# A nanobody interface on a YdhG-like protein

## The target surface

The nanobody covered a tyrosine-rich surface of strands and loops on a YdhG-like domain-containing protein from unclassified Candidatus Saccharibacteria. All structures and binding outcomes described here were computed, and none rested on experimental measurement.

Target sequence: MHPLRPKVENIDEYLKLFPSDTQEKLEQIRTLIKESAPDTTETISYAIPCYKLGKKPVIYFAGYEKHVGIYPLPHNIDEAFEKELSSYVAGKGTLKFMLDQPLPIALIKKVILHKYAEAARNT

Starting nanobody: QVQLQESGGGLVQAGGSLRLSCVASGRISDSTAMVWFRQAPGKERKFVAAIFNKHINYAESVKGRFTISRDNAKNTVHLQMNSLKPEDTAVYYCHSADFSSNEEYWGKGTQVTVSS

In silico complex, binder last:
Amino acid sequence: MHPLRPKVENIDEYLKLFPSDTQEKLEQIRTLIKESAPDTTETISYAIPCYKLGKKPVIYFAGYEKHVGIYPLPHNIDEAFEKELSSYVAGKGTLKFMLDQPLPIALIKKVILHKYAEAARNT
Amino acid sequence: QVQLQESGGGLVQAGGSLRLSCVASGRISDSTAMVWFRQAPGKERKFVAAIFNKHINYAESVKGRFTISRDNAKNTVHLQMNSLKPEDTAVYYCHSADFSSNEEYWGKGTQVTVSS
Repeated sequence: MHPLRPKVENIDEYLKLFPSDTQEKLEQIRTLIKESAPDTTETISYAIPCYKLGKKPVIYFAGYEKHVGIYPLPHNIDEAFEKELSSYVAGKGTLKFMLDQPLPIALIKKVILHKYAEAARNT
Repeated sequence: QVQLQESGGGLVQAGGSLRLSCVASGRISDSTAMVWFRQAPGKERKFVAAIFNKHINYAESVKGRFTISRDNAKNTVHLQMNSLKPEDTAVYYCHSADFSSNEEYWGKGTQVTVSS
């Protein structure tokens, strides 16, 4: 038995690794990305869900036992936006959202739009 | 600046095993993705396996035969390669990407040759 070696080729297979509560939250993030950054494509990169604009990664997200994560932190943001994110920052590279709380939908959409604009400017 | 150094390559008969190691000069953490790629002569560099936090993924061609693992205390990632085939012959590269620093690094590679 090899419980640490799942077959994960796409985001649909990745989502099936999680309990339904977690899967629902990951689907919310996925839906927000599709709505906010429609020209991006789904893939698995670094063993986790990733959306790319062309070859350029825009955003990564992942599920865990008690939270979901969004990677990397957005850069070049103003103080107001930084304050909004501050309670969700974990370490230097992660936005962490606990599963026992509703996702802050408007804030996550704001992060996605920022990252999408960054990727579009550099293409 | 992080430097990555691969070791453990060599010549092995088909059906044999090798264990590759990649030692990082800086700290690797749960924010660091570690990836093995390989490149056969005249071919593009191809994904082999990745580990990031609790997440692990393999290329279909190596699934069930190769195992990636990491030891953060020793700044090391390993690739255990079993049931080796001539098609596994390549230079194997260690790659790191860190979400906290937005930095990526590549090792110099280690040669694996599987003879029939």

Residues were numbered sequentially along each chain, without an antibody numbering scheme. At the start, the binder's CDR1 lay against target Y46, CDR2 stretched from target R5 to Y64 and Y71, and CDR3 ran from target Y46 to K92. In each round a script mutated the nanobody, and the variant was compared with the parent, the best design up to that point.

## The flanks of the interface

Round 1 introduced K54V+N102E, in CDR2 and CDR3 respectively, where neither original residue touched the target consistently. According to the structural model, the pair increased binding, and the variant became the parent. V54 lay against target Y64 and hydrogen-bonded through its backbone to R5, while E102 met target P72 and hydrogen-bonded to H75. Glutamate's extra length probably helped it reach the histidine, although either mutation could have supplied the gain.

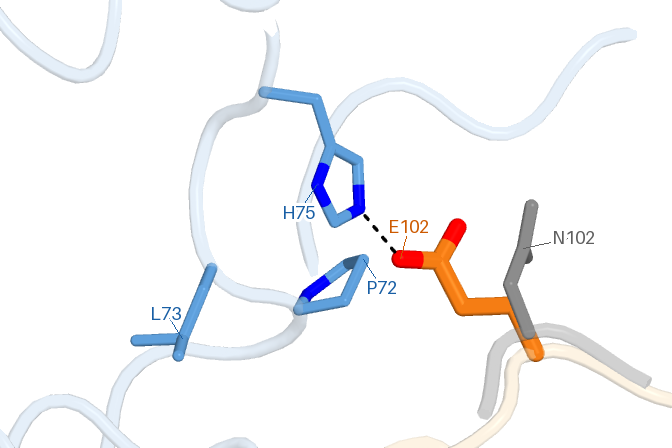
N102E beside target P72, L73 and H75, with the old side chain in gray, the new one in orange and target residues in blue. In every panel, a dashed line is a polar contact in that particular model; the description keeps to bonds found in a majority of the models.

Round 2 tested I56T+S100A. In CDR2, I56 had only grazed target R5 and A47; in CDR3, S100 had rested against target K92. Against the parent, the variant lost on predicted affinity. The binder shifted, with T56 forming backbone hydrogen bonds to target P6 and V8, and A100 meeting target Y71 and G93. Losing the serine hydroxyl may have mattered, but the two effects could not be separated.

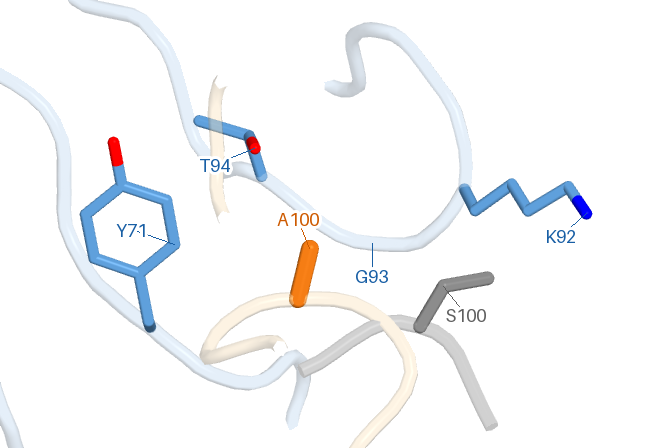
S100A with target Y71, K92, G93 and T94.

## The aromatic centre

Round 3 made the single CDR2 mutation F52A, removing a ring that had lain against target I48 and Y71. The computed result was much weaker binding. No reliable binding arrangement emerged, suggesting that a methyl group could not replace the ring's broad nonpolar contact.

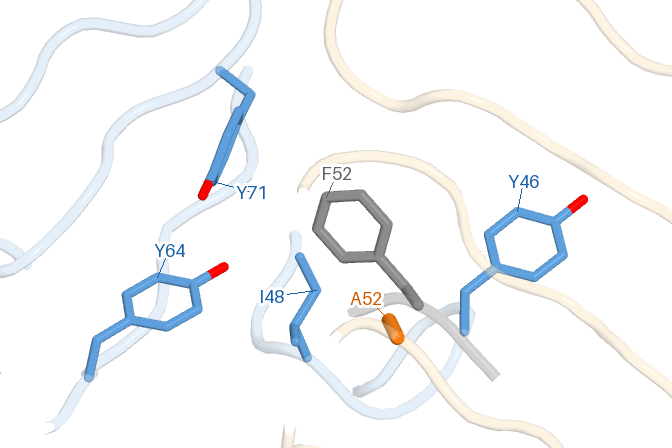
F52A with target Y46, I48, Y64 and Y71.

Round 4 combined A33W+V54H+S100D. A33 in CDR1 had touched target Y46, V54 had contacted target R5 and Y64, and S100 had met target K92. With these mutations, the binder's modelled hold loosened sharply. The complex could not be placed with confidence. Tryptophan might have crowded target Y46, but any of the three could have been responsible.

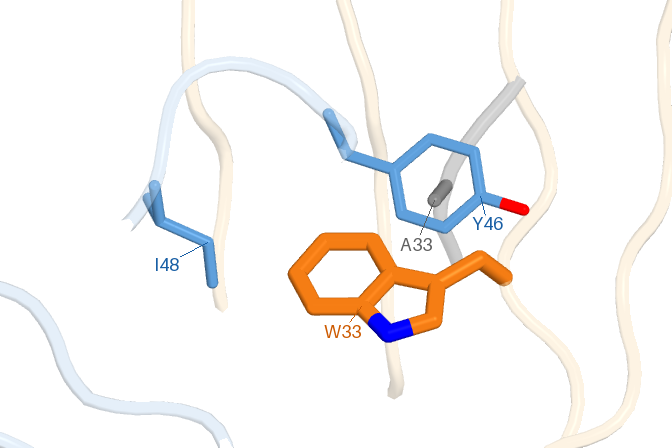
A33W beside target Y46 and I48.

Round 5 paired F99Y+S100Q in CDR3, where F99 had sat among target I48, Y60, Y71 and P72, and S100 against target K92. As a result, predicted affinity decreased. Y99 hydrogen-bonded to the backbone of target S45 but left Y71 and P72. Q100 bonded to target H75 and the L73 backbone, while binder E102 lost its hold on P72 and H75. In the shifted complex, the new polar contacts seemed to have displaced useful ones.

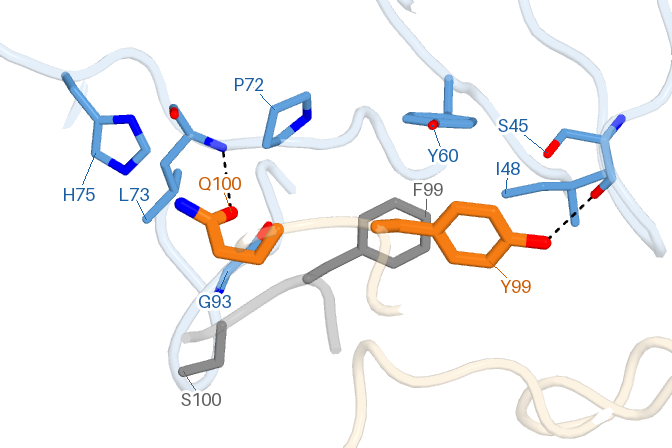
F99Y+S100Q with target S45, I48, Y60, P72, L73, H75 and G93.

## CDR2 and its neighbouring contacts

Round 6 brought one mutation to each CDR, S31T+H55V+A97K. S31 had lacked a stable contact, and A97 had touched target Y46. H55 had lain among target Y14, A47, I48, A62 and Y64, hydrogen-bonding to Y64 and the G63 backbone. With all three in place, predicted binding rose, and the variant became the parent.

The binder moved so that T31 met target Y71 and V55 settled among target V8, Y14, L17 and A47, while K97 stayed on target Y46. Binder D30 and F52 now engaged target Y64, and the backbone of binder I56 bonded to that of target P6. Valine plausibly suited its nonpolar surroundings, though no mutation could be credited alone.

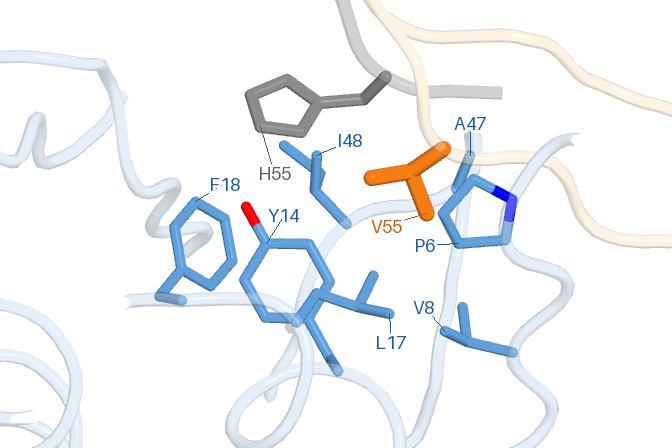
H55V with target P6, V8, Y14, L17, F18, A47 and I48.

Round 7 tried V55M+S100P. V55 had occupied that nonpolar patch, and S100 by then hydrogen-bonded to the backbone of target K92, G93 and T94 and to the T94 side chain. According to the model, the pair decreased binding. M55 reached target F18 but left V8 and A47. P100 touched target Y71, K92 and G93 without hydrogen bonding. Proline has neither a hydroxyl nor a backbone NH, which offered a likely explanation.

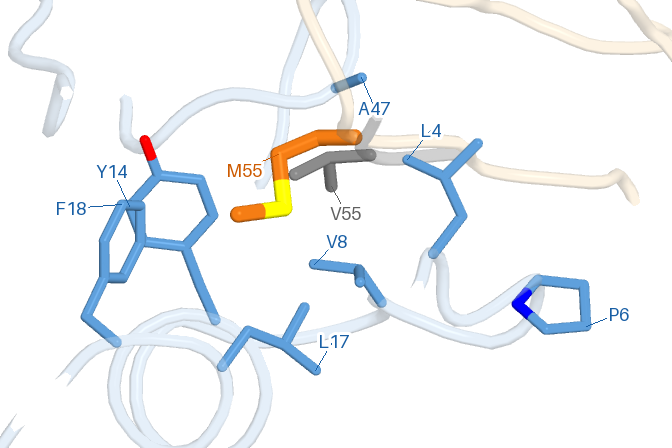
V55M with target L4, P6, V8, Y14, L17, F18 and A47.

Round 8 introduced D30S+S100L. D30 in CDR1 had lain against target Y64 and bonded to it through its own backbone, while S100 had bonded to target K92, G93 and T94. Against the parent, the variant lost heavily on predicted affinity. S30 made no lasting contact, and L100 touched target A90 and G91 but formed only backbone-to-backbone bonds, with K92 and G93. Binder T31 and F52 also left target Y71 and Y64 respectively, so two regions appeared to have weakened together.

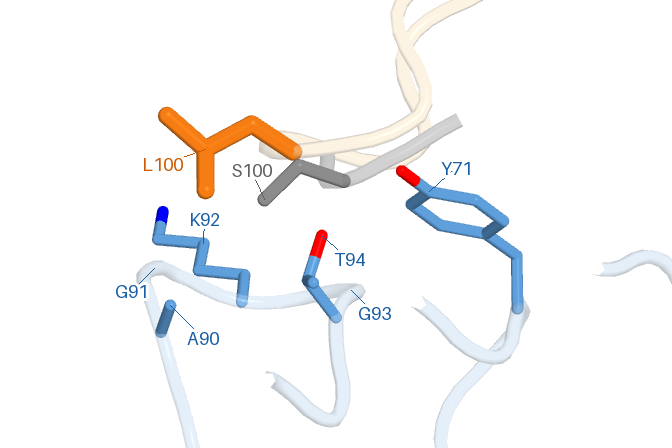
S100L with target Y71 and A90 through T94.

Round 9 tested V54Y+E104F. V54 had only brushed target R5 and P6, and E104 in CDR3 had scarcely reached target Y46. Computed binding was essentially unaltered, and the parent was kept. Y54 lay against target P6 and F104 found no consistent partner, suggesting that both positions were peripheral enough to accept a ring.

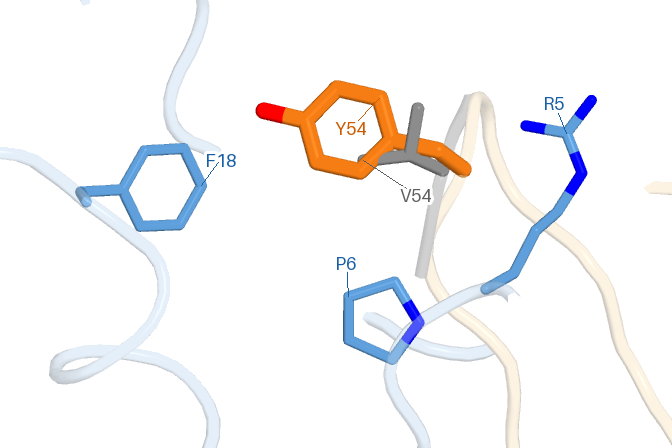
V54Y beside target R5, P6 and F18.

Round 10 made V35I alone, enlarging a CDR1 residue that touched target Y46. With this mutation, the binder's predicted hold loosened. I35 still met the tyrosine, and binder F37 and F47 joined it, but binder A33 lost contact and binder H95 lost its hydrogen bond to it. One extra carbon apparently disturbed a close fit.

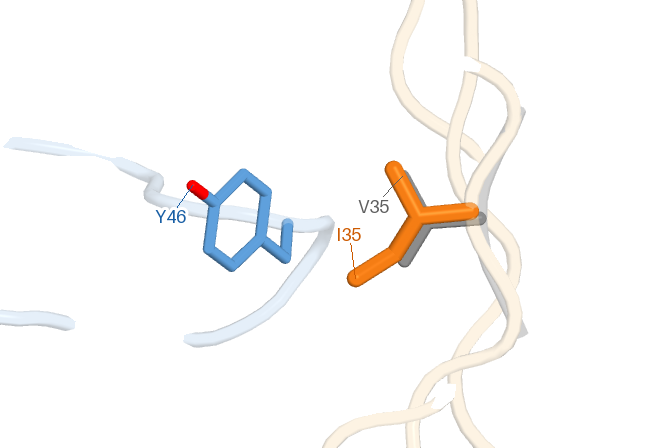
V35I beside target Y46.

Round 11 combined F52Y+V55I. F52 had lain against target I48 and Y64, and V55 against target V8, Y14, L17 and A47. As a result of the pair, modelled affinity decreased. Y52 kept its contacts and hydrogen-bonded to target Y64, but binder D30 lost its own bond to that residue. I55 exchanged target A47 for F18. The added hydroxyl may merely have traded one bond for another, and the larger residue at 55 may have fitted less well.

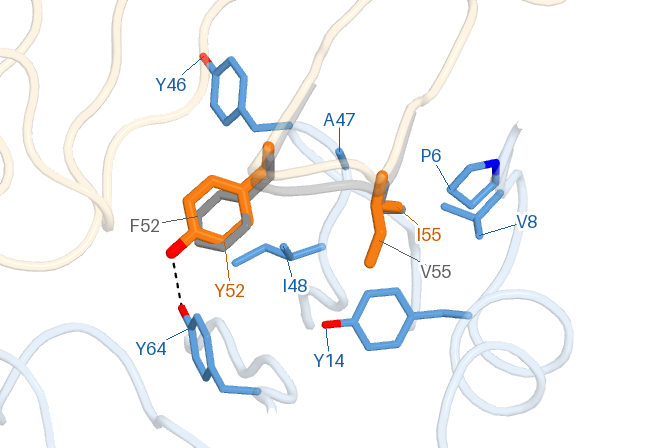
V55I+F52Y with target P6, V8, Y14, Y46, A47, I48 and Y64.

Round 12 revisited I56T, this time alone. I56 had rested on target R5 and formed backbone hydrogen bonds with target P6 and V8. With threonine in place, predicted binding rose, and the variant became the parent. T56 kept those bonds and added one from its side chain to the target P6 backbone. A hydroxyl on a similarly branched residue seemed well suited to this exposed main chain. The loss in round 2 may therefore have reflected S100A or the different parent.

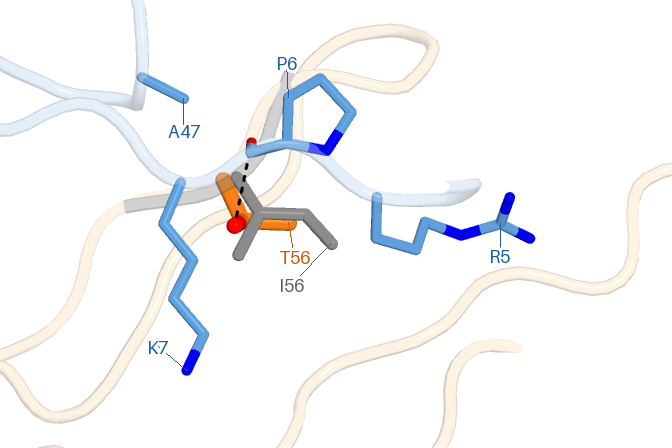
I56T with target R5, P6, K7 and A47.

## CDR3 and the surroundings of target Y46

Round 13 introduced N57H+Y58W+S100Y. In CDR2, N57 had touched target V8, I44 and A47, bonding to the A47 backbone, and Y58 had lain against target K7. S100 had bonded to target K92, G93 and T94. According to the model, the mutations greatly decreased binding. H57 lost the hydrogen bond and the V8 contact, while W58 stayed on K7. Y100 bonded to target H67 but lacked serine's side-chain bonds to the loop. Binder D30 and T31 also lost their contacts, perhaps because the added bulk displaced CDR1.

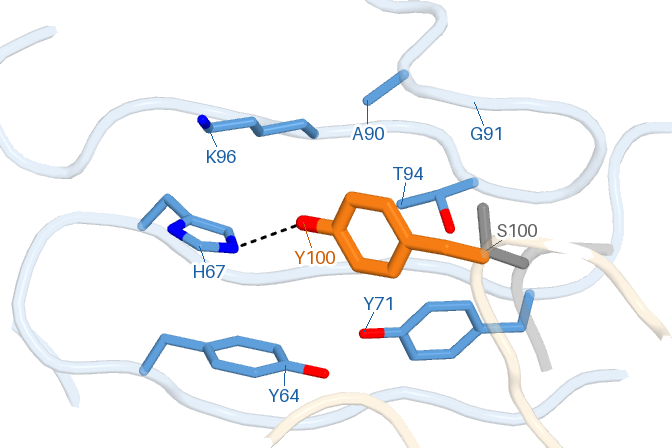
S100Y with target Y64, H67, Y71, A90, G91, T94 and K96.

Round 14 tested A33G+E104D. A33 had touched target Y46, which E104 had only grazed. Against the parent, the variant roughly tied on predicted affinity and was not adopted. G33 hardly reached the tyrosine and D104 had no regular partner, so the alanine methyl probably contributed little.

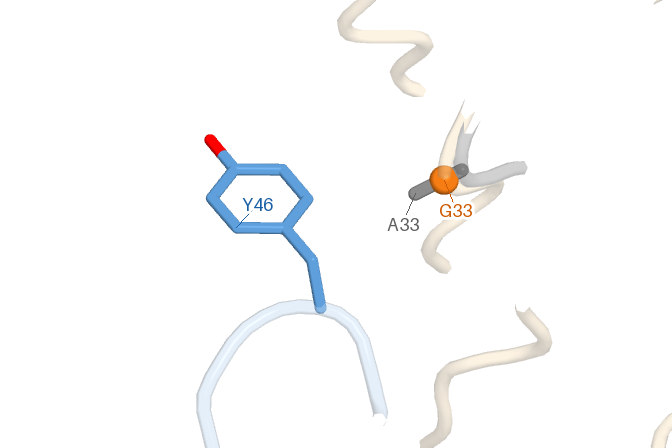
A33G beside target Y46.

Round 15 restored two starting residues with K97A+E102N. K97 had lain against target Y46, and E102 had touched target P72 and hydrogen-bonded to H75. The computation gave weaker binding. A97 still met the tyrosine, but N102 only skimmed target P72 and G93. Loss of the histidine bond was a plausible cause, consistent with round 1, although shortening residue 97 could also have contributed.

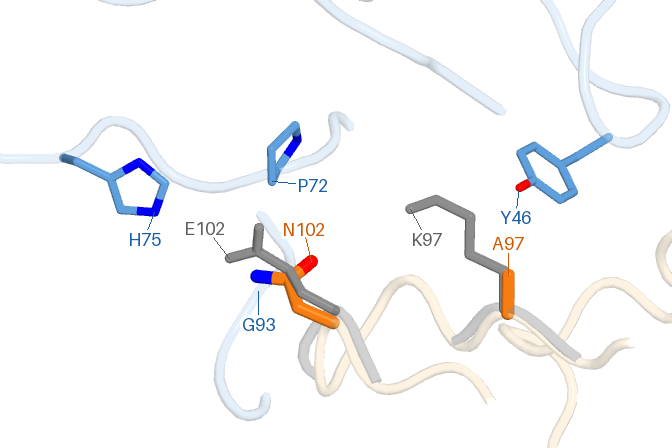
E102N+K97A with target Y46, P72, H75 and G93.

Round 16 paired S100R+S101Y in CDR3. S100 had bonded to target K92, G93 and T94, and S101 had touched target K92. With these mutations, the modelled hold loosened. R100 met target G91 and formed only backbone bonds to K92 and G93, while Y101 made little contact. Binder D30 also left target Y64. The loop again seemed better matched by a small hydroxyl-bearing residue.

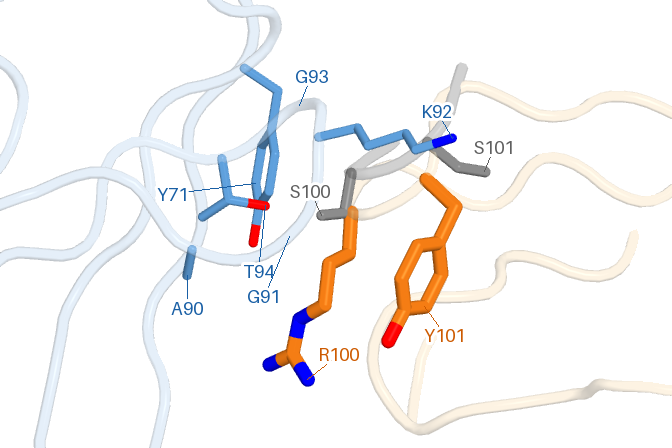
S100R+S101Y with target Y71 and A90 through T94.

Round 17 made V54F alone, at a position that touched target P6. Predicted affinity held about steady, and the parent remained. F54 also reached target L17 and F18, but the contacts did not explain why this brought no gain.

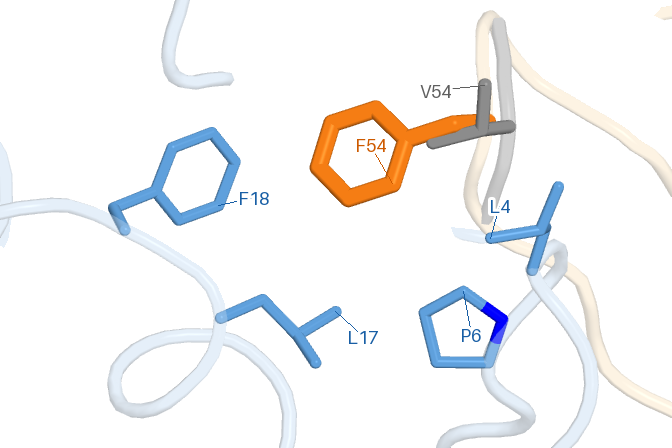
V54F with target L4, P6, L17 and F18.

Round 18 combined K97M+F99L. Both original residues had touched target Y46, and F99 had also met target I48, Y60 and Y71. With the pair in place, predicted binding stayed about level, and the parent was retained. Both replacements kept the same partners, suggesting that nonpolar contact mattered more than the charge at 97 or the ring at 99.

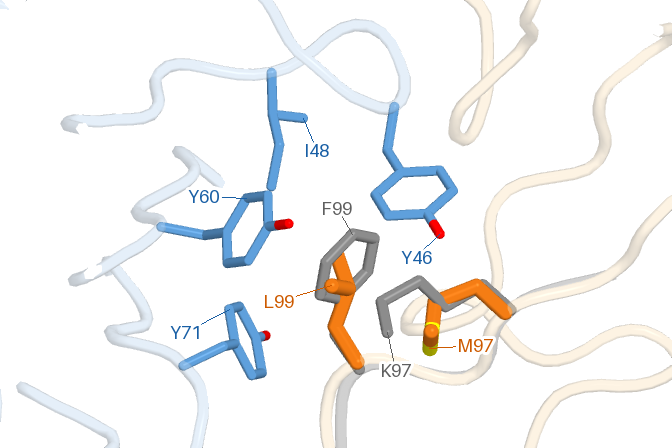
F99L+K97M with target Y46, I48, Y60 and Y71.

## The interface as a whole

The best design was the round 12 variant, carrying S31T+K54V+H55V+I56T+A97K+N102E. It was predicted to bind far better than the starting nanobody, with a confidently modelled interface.

Final nanobody: QVQLQESGGGLVQAGGSLRLSCVASGRISDTTAMVWFRQAPGKERKFVAAIFNVVTNYAESVKGRFTISRDNAKNTVHLQMNSLKPEDTAVYYCHSKDFSSEEEYWGKGTQVTVSS

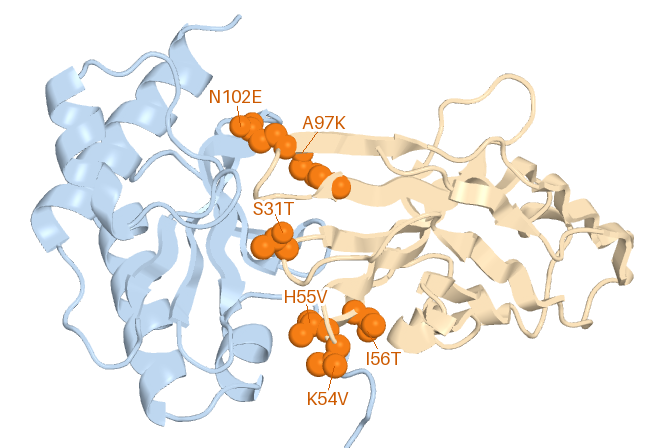
The final complex, with the target in pale blue, the binder in pale orange and side chains that differ from the start as orange spheres.

At the centre of this target, the predictions favored close nonpolar contact. Binder F52 lay against target I48, A62 and Y64, and binder 99, as phenylalanine or leucine, against target Y46, I48, Y60 and Y71. Target Y46 was best served by valine at binder 35 and a small residue at 33, with lysine or methionine accepted at 97. A compact valine at binder 55 suited target V8, Y14 and L17.

Around that centre, the predictions favored polar residues that matched nearby hydrogen-bonding groups: binder T56 at the target P6 backbone, binder S100 at target K92 through T94, and binder E102 at target H75. Binder D30 against target Y64 and N57 against target A47 also appeared worth keeping. Of these polar choices, only T56 was tested in isolation.

The predictions argued against removing the ring at binder 52 or enlarging 35. Less directly, because other mutations accompanied them, they disfavored tryptophan at 33, larger residues at 55, added hydroxyls on the rings at 52 and 99, and every tested replacement of S100. Aromatic bulk at binder 54 or 104 was tolerated but offered no predicted benefit.